The starting design was a 78-residue helical minibinder directed at the ERCC4 domain-containing protein EP364R. It lay against the target with its first and third helices, helped by the end of the second helix and the loop that followed. All structures and binding outcomes described here were computed rather than measured.

Target sequence: MLIQVDTREKPSQTERIFEHFDNQGVQYLIKKLDVGDYMSFSNIKCAIDRKQSIGEYAVNMGADHARFKREMIRANENGIKLIFLIEDDKIKSIEDVKKWWNPNSMFHQRFMTGEMLYKGMNTQIERYGVEFHFCKKEETGYRIVELLKENGG

Starting binder sequence: MKRDYKGLSEYETIFYKIYDGMREEVREEGKEEGFTEEQIEELIEEVSEELLSADPSSDDWELYDEVVERNIKRIRNQ

Here is the predicted structure of the unmutated complex.
Amino acid sequence: MLIQVDTREKPSQTERIFEHFDNQGVQYLIKKLDVGDYMSFSNIKCAIDRKQSIGEYAVNMGADHARFKREMIRANENGIKLIFLIEDDKIKSIEDVKKWWNPNSMFHQRFMTGEMLYKGMNTQIERYGVEFHFCKKEETGYRIVELLKENGG
Amino acid sequence: MKRDYKGLSEYETIFYKIYDGMREEVREEGKEEGFTEEQIEELIEEVSEELLSADPSSDDWELYDEVVERNIKRIRNQ
Repeated sequence: MLIQVDTREKPSQTERIFEHFDNQGVQYLIKKLDVGDYMSFSNIKCAIDRKQSIGEYAVNMGADHARFKREMIRANENGIKLIFLIEDDKIKSIEDVKKWWNPNSMFHQRFMTGEMLYKGMNTQIERYGVEFHFCKKEETGYRIVELLKENGG
Repeated sequence: MKRDYKGLSEYETIFYKIYDGMREEVREEGKEEGFTEEQIEELIEEVSEELLSADPSSDDWELYDEVVERNIKRIRNQ
């Protein structure tokens, strides 16, 4: 398998991922991607977008909304299956996201709660056909290869 | 001008990143609409207030778009 890796994937965050590719004999190259962070050379209709935490996903939702929306729209319009792979030690499914907590200490109100994220994720699935998968950081390389293979890579 | 996240908890850092980033994104939306600086500041404050006051069981993805669009329409019609 030959994996295309987006130029924006930072070495400090991907060292274990590339080590896994090397250990499994998975080849990869660095290339600017219009959608996602990882894509098989054999199938450009599936892309993995890695989020280093549920917190990063929440920031994308609230602070980078327009760019995040444009990526999902671009994937959908080009027939690309966009898979978000979210790294977390405890969250294993979208249902578990409802348990995630972002304290609202400033205004005595909850802002971007797990419930709000959960509902937003379901809206994104319905509207753009994206998928959500979860893994621990040490599993990310394995999960990327597995997901790309499962989707025709 | 820029908030210093040093010394904040993980959750405080996430909250302020969302809050600050949202306000900058709303500013860009106002600029794209051709709003004056006064109109942009009104848009930022009203959107921020509504989002911070929202029901914690709301659909965040729908809420953001609805609140921004409604306030843009309101200000444009003034």

On helix 1, the binder's I14 and I18 covered a largely nonpolar target patch that included G55, A58, V59 and W100, while F15 met the target's F107 and F111. On helix 3, the binder's W61 nestled among target residues including M61, H65, F68, M72 and Y128. Beside it, the binder's E62 and D65 formed salt bridges with the target's R127 and K69. Each trial made substitutions in the incumbent, the best design up to that point.

The first trial, S58A, brought a predicted decrease in binding. The binder's loop serine had only grazed the target's M116 and K119, and the variant could not be placed with confidence. Such slight contacts did not explain the result, and the starting design remained the incumbent.

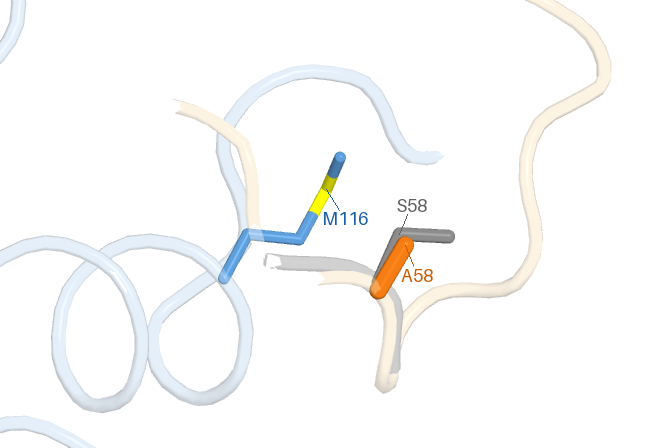
S58A beside target M116, with the old side chain gray, the new one orange and the target's residues blue. These views use one predicted model apiece and draw its polar contacts as dashes; the text goes by what most predictions agree on, which may be fewer bonds.

I14F was a heavy loser in predicted binding. The isoleucine had rested against the target's G55 and W100, whereas phenylalanine left no reliable model of the complex. A rigid aromatic ring may have been too large for a site where the binder helix approached the target so closely.

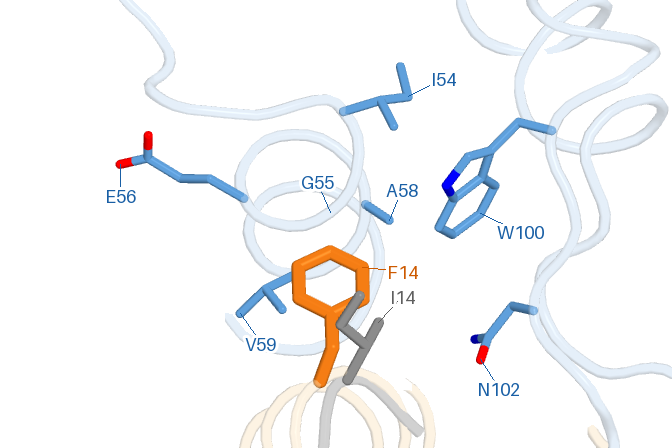
I14F laid onto the earlier design's pose, near target G55, V59 and W100.

Y11E/T13V/E25T was expected to weaken binding greatly. On helix 1, Y11 had leaned on the target's W101, T13 had made no lasting contact, and E25 had hydrogen-bonded to the backbone of target H65 and A66. The variant had no dependable pose, and the loss could not be assigned to any one substitution.

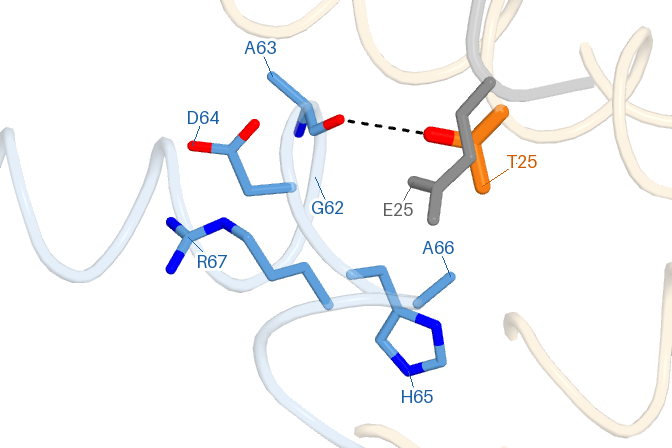
E25T near target D64, H65 and A66.

Modelled against the target, S58G/D59S/D65E showed a large loss in affinity. In the binder's loop, D59 had touched the target's K119 and hydrogen-bonded to T123, while on helix 3, D65 had engaged target H65 and K69. Again no convincing complex emerged. A more flexible loop with a shorter, uncharged residue at 59 was a possible cause, though untested alone.

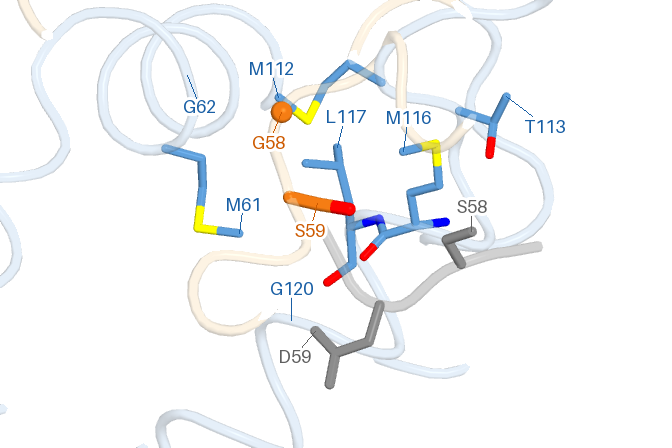
D59S and S58G laid onto the earlier design's pose, near target M112, T113 and M116.

For E25V/L52F/D60V, the predicted change in binding was an increase. V25 gave up the hydrogen bonds to the target backbone, and F52, on helix 2, met target F111 as leucine had. On helix 3, V60 kept the aspartate's contacts with target M112 and M116 and added F111. The binder's Y64 also gained a hydrogen bond to the backbone of target G62. Removing a charge from nonpolar surroundings plausibly helped, although the substitutions were not separated. This variant became the incumbent.

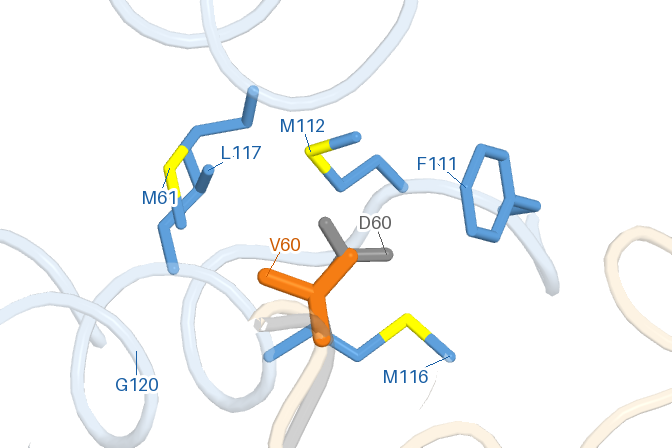
D60V among target F111, M112 and M116.

Y11H/P56Y/W61M came out far behind in computed binding. H11 touched target W101, where the incumbent's tyrosine had settled on P103. In the loop, Y56 lost the backbone hydrogen bond that proline had made to target T113. M61 of the binder reached only part of the tryptophan's pocket, losing target F68, K69, G120 and Y128. A slender methionine probably could not replace the broad indole ring, but the other changes may have contributed.

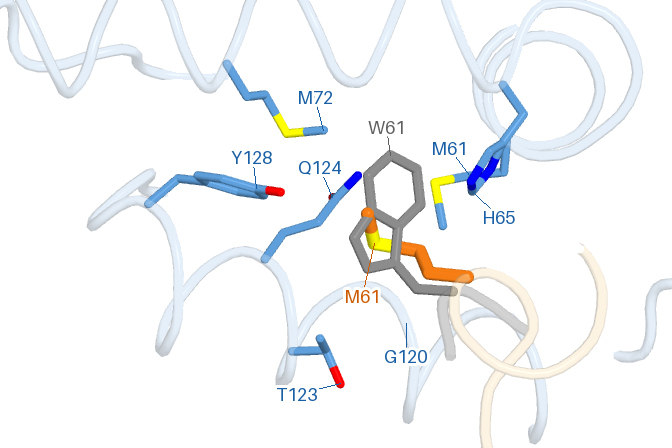
W61M among target M61, H65, M72, Q124 and Y128.

A54Y was predicted to weaken binding severely. The loop alanine had just brushed the target's R110 and M116, and the tyrosine variant yielded no trustworthy pose. The loop may have had no room for a large side chain there.

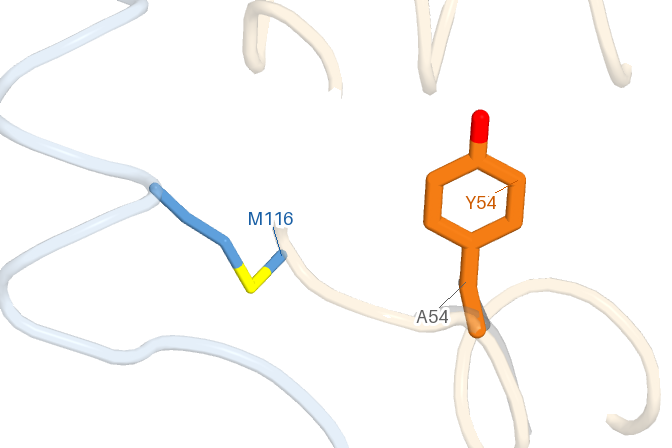
A54Y beside target M116.

The variant I18V/Y64D suffered a large drop in predicted affinity. The binder's I18 had contacted target A58, V59, F111 and M112, and its Y64 had lain against target G62 and H65. No pose could be assigned with confidence. Both substitutions removed nonpolar surface and one added a charge, so either could have undermined the interface.

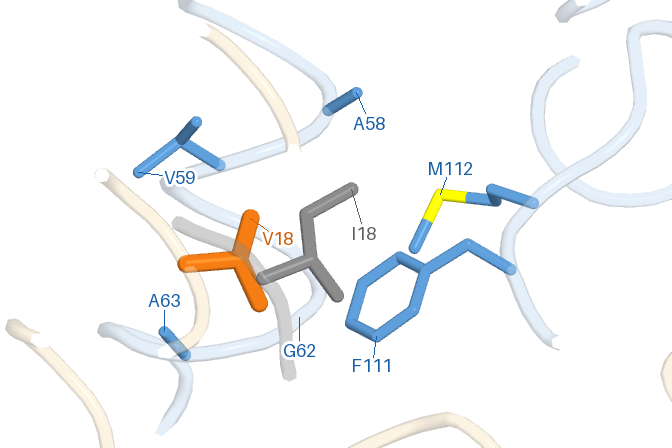
I18V near target A58, V59, F111 and M112.

With Y16L/F52Y/L63A, computed binding decreased sharply. Neither residue at binder position 16 held a contact, Y52 still met target F111, and A63 lost the leucine's light touch on target M116. Elsewhere, the binder's Y64 let go of target G62 and its W61 lost target G120. The direct changes seemed too small to explain the result, and altered packing within the binder may have shifted helix 3.

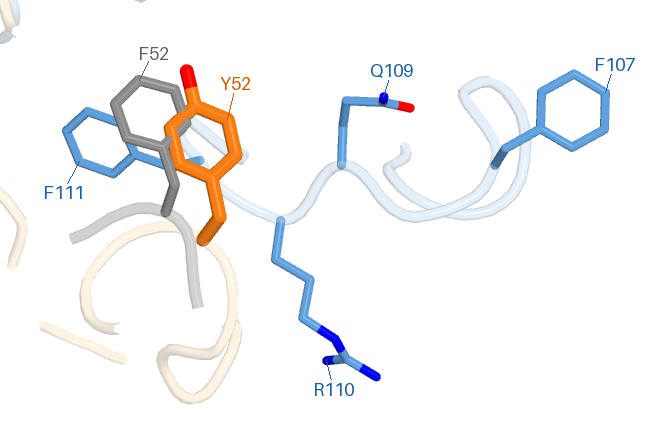
F52Y near target F107, R110 and F111.

F15Y/F52M was neutral for predicted binding. Y15 lost the phenylalanine's packing on target F107 and only skimmed N102 and F111, while M52 preserved the contact with target F111. Position 52 thus appeared to accept several hydrophobic shapes. The incumbent was retained.

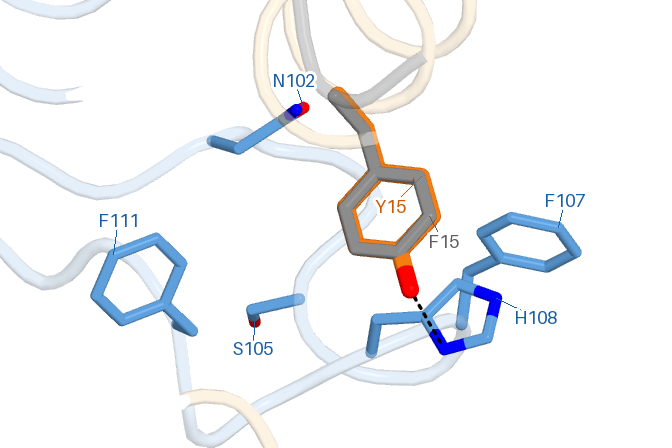
F15Y near target N102, F107 and F111.

I14P was expected to weaken binding. Proline lost the isoleucine's contacts with target G55 and W100, and the binder's Y64 again parted from target G62. Proline lacks a backbone amide hydrogen and may also have distorted helix 1. Together with I14F, this suggested that the site was particular about side-chain shape.

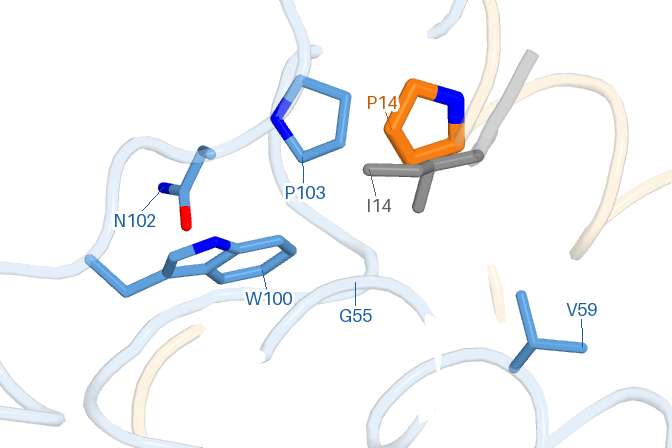
I14P near target G55, V59 and W100.

Tested alone, Y11E gave a gain in modelled affinity. The tyrosine had rested on target P103. The glutamate instead lay against target W101, hydrogen-bonded to S105 and made a backbone hydrogen bond with H108, while the binder's neighbouring E12 came against target F107. A flexible polar side chain apparently suited this target loop. Its earlier appearance in a losing variant therefore probably reflected its companions or the different background. Y11E entered the incumbent.

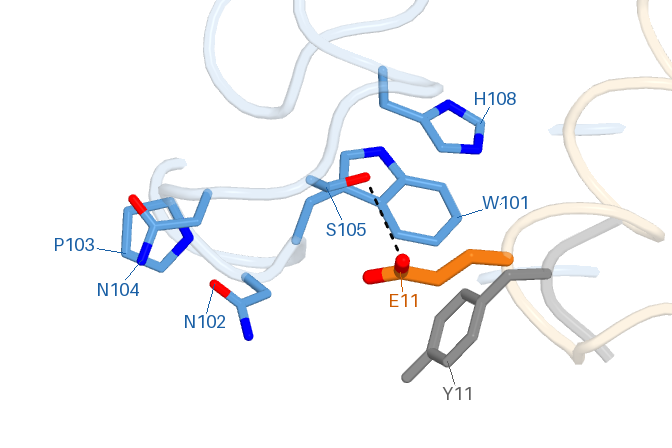
Y11E beside target W101, P103, S105 and H108.

The computed effect of F15I/Y16F/A54E was a steep decrease in binding. The binder's F15 had packed against target F107 and H108, whereas Y16 and A54 had made only glancing contacts. The variant could not be reliably positioned. Losing the ring at 15 or crowding the loop at 54, as suspected for A54Y, could have been responsible.

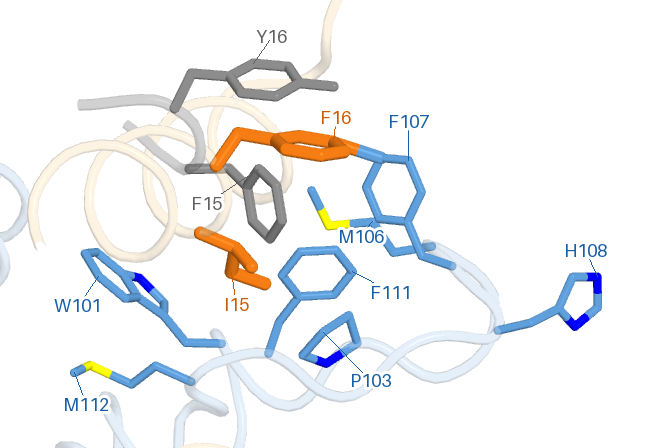
F15I and Y16F near target M106, F107, H108 and F111.

V25D/V60Y was a winner in predicted binding. Where valine had scarcely reached target A63, D25 restored the hydrogen bonds to the backbone of target H65 and A66, as expected of a carboxylate facing amide groups near the start of a helix. Y60 kept target M112 and exchanged F111 and M116 for M61 and G62. The binder's K17 also reached target V59, and its W61 hydrogen-bonded to target Y128. Either substitution could have supplied the gain, and both were carried forward.

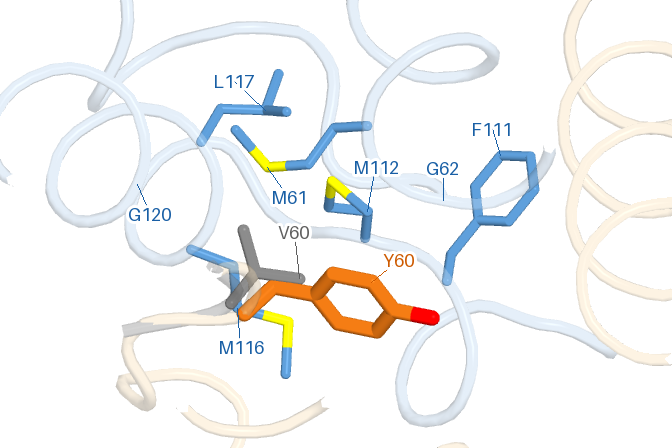
V60Y among target M61, G62, M112 and M116.

S57N/S58A/D65E was expected to leave binding about as it was. N57 kept the backbone hydrogen bond to target K119 and added contact with E115, while A58 remained marginal. The longer E65 formed salt bridges with both target K69 and R127, but the binder's E11 lost its hydrogen bond to target S105. S58A, unfavorable alone in the starting design, was tolerated in this setting. The incumbent stood.

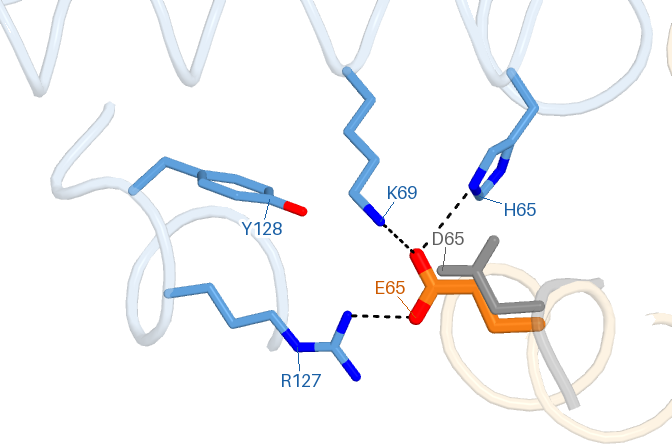
D65E near target H65, K69 and R127.

Against the target, G21M/D25S showed a large predicted loss in affinity. M21 packed on target V59 and A63, which the glycine had at most brushed, while S25 lost the hydrogen bonds to the target backbone. The binder's E11 also left target W101. Since an earlier incumbent had managed without those hydrogen bonds, the added bulk at 21 may have shared responsibility by displacing helix 1.

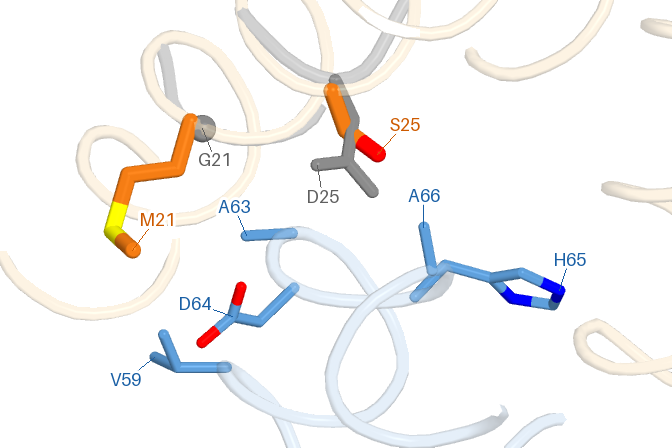
D25S and G21M near target V59, A63, H65 and A66.

For F15K/I18M/D65E, predicted binding decreased. K15 kept target F107 and gained a backbone hydrogen bond with N104, but lost R110 and F111. M18 retained target A58 and V59 and traded G62 for F111, and E65 again reached target R127. The binder's I14 lost target W100, and its E11 lost target S105. As D65E had appeared in a neutral variant, the helix 1 substitutions were the likelier cause.

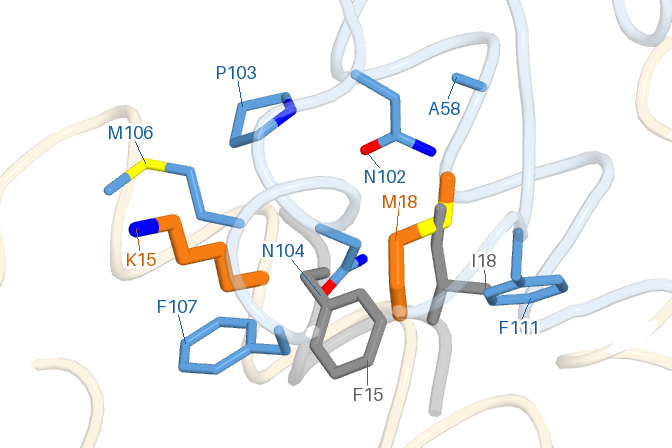
I18M and F15K near target A58, N104, F107 and F111.

The best design was therefore the incumbent established by V25D/V60Y. It differed from the start by Y11E/E25D/L52F/D60Y, had a confidently modelled interface and was predicted to bind far better.

Final binder sequence: MKRDYKGLSEEETIFYKIYDGMREDVREEGKEEGFTEEQIEELIEEVSEELFSADPSSDYWELYDEVVERNIKRIRNQ

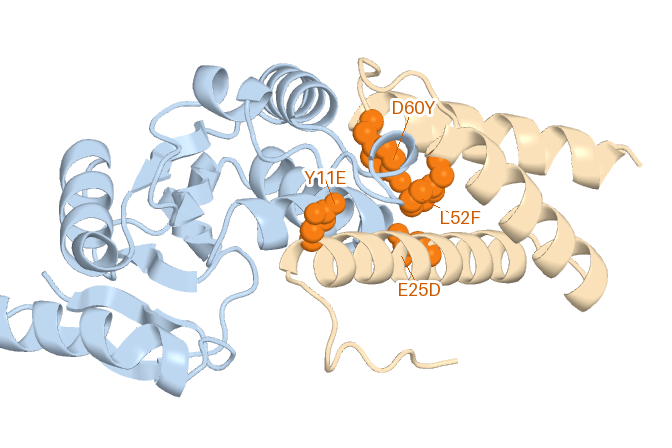
The final complex, with the target pale blue, the binder pale orange and the side chains that differ from the start shown as orange spheres.

The predictions favored a binder with two well-fitted hydrophobic regions. On helix 1, they favored isoleucines at 14 and 18 against the target's G55, A58, V59 and W100, and an aromatic residue at 15 near target F107 and F111. On helix 3, they favored tryptophan at 61 in the pocket lined by target M61, F68, M72 and Y128, flanked by tyrosines at 60 and 64. Binder position 52 accepted phenylalanine or methionine.

Around this core, the models favored acidic binder residues with specific partners: E11 with target S105, D25 with the backbone of target H65 and A66, D59 with target T123, E62 with target R127, and aspartate or glutamate at 65 with target K69. The clearest things to avoid, each tested alone, were phenylalanine or proline at 14 and tyrosine at 54. Bulk at 21, a charge at 15 or 60, and smaller residues at 18, 61 or 64 also looked unfavorable, although that evidence came only from combined substitutions.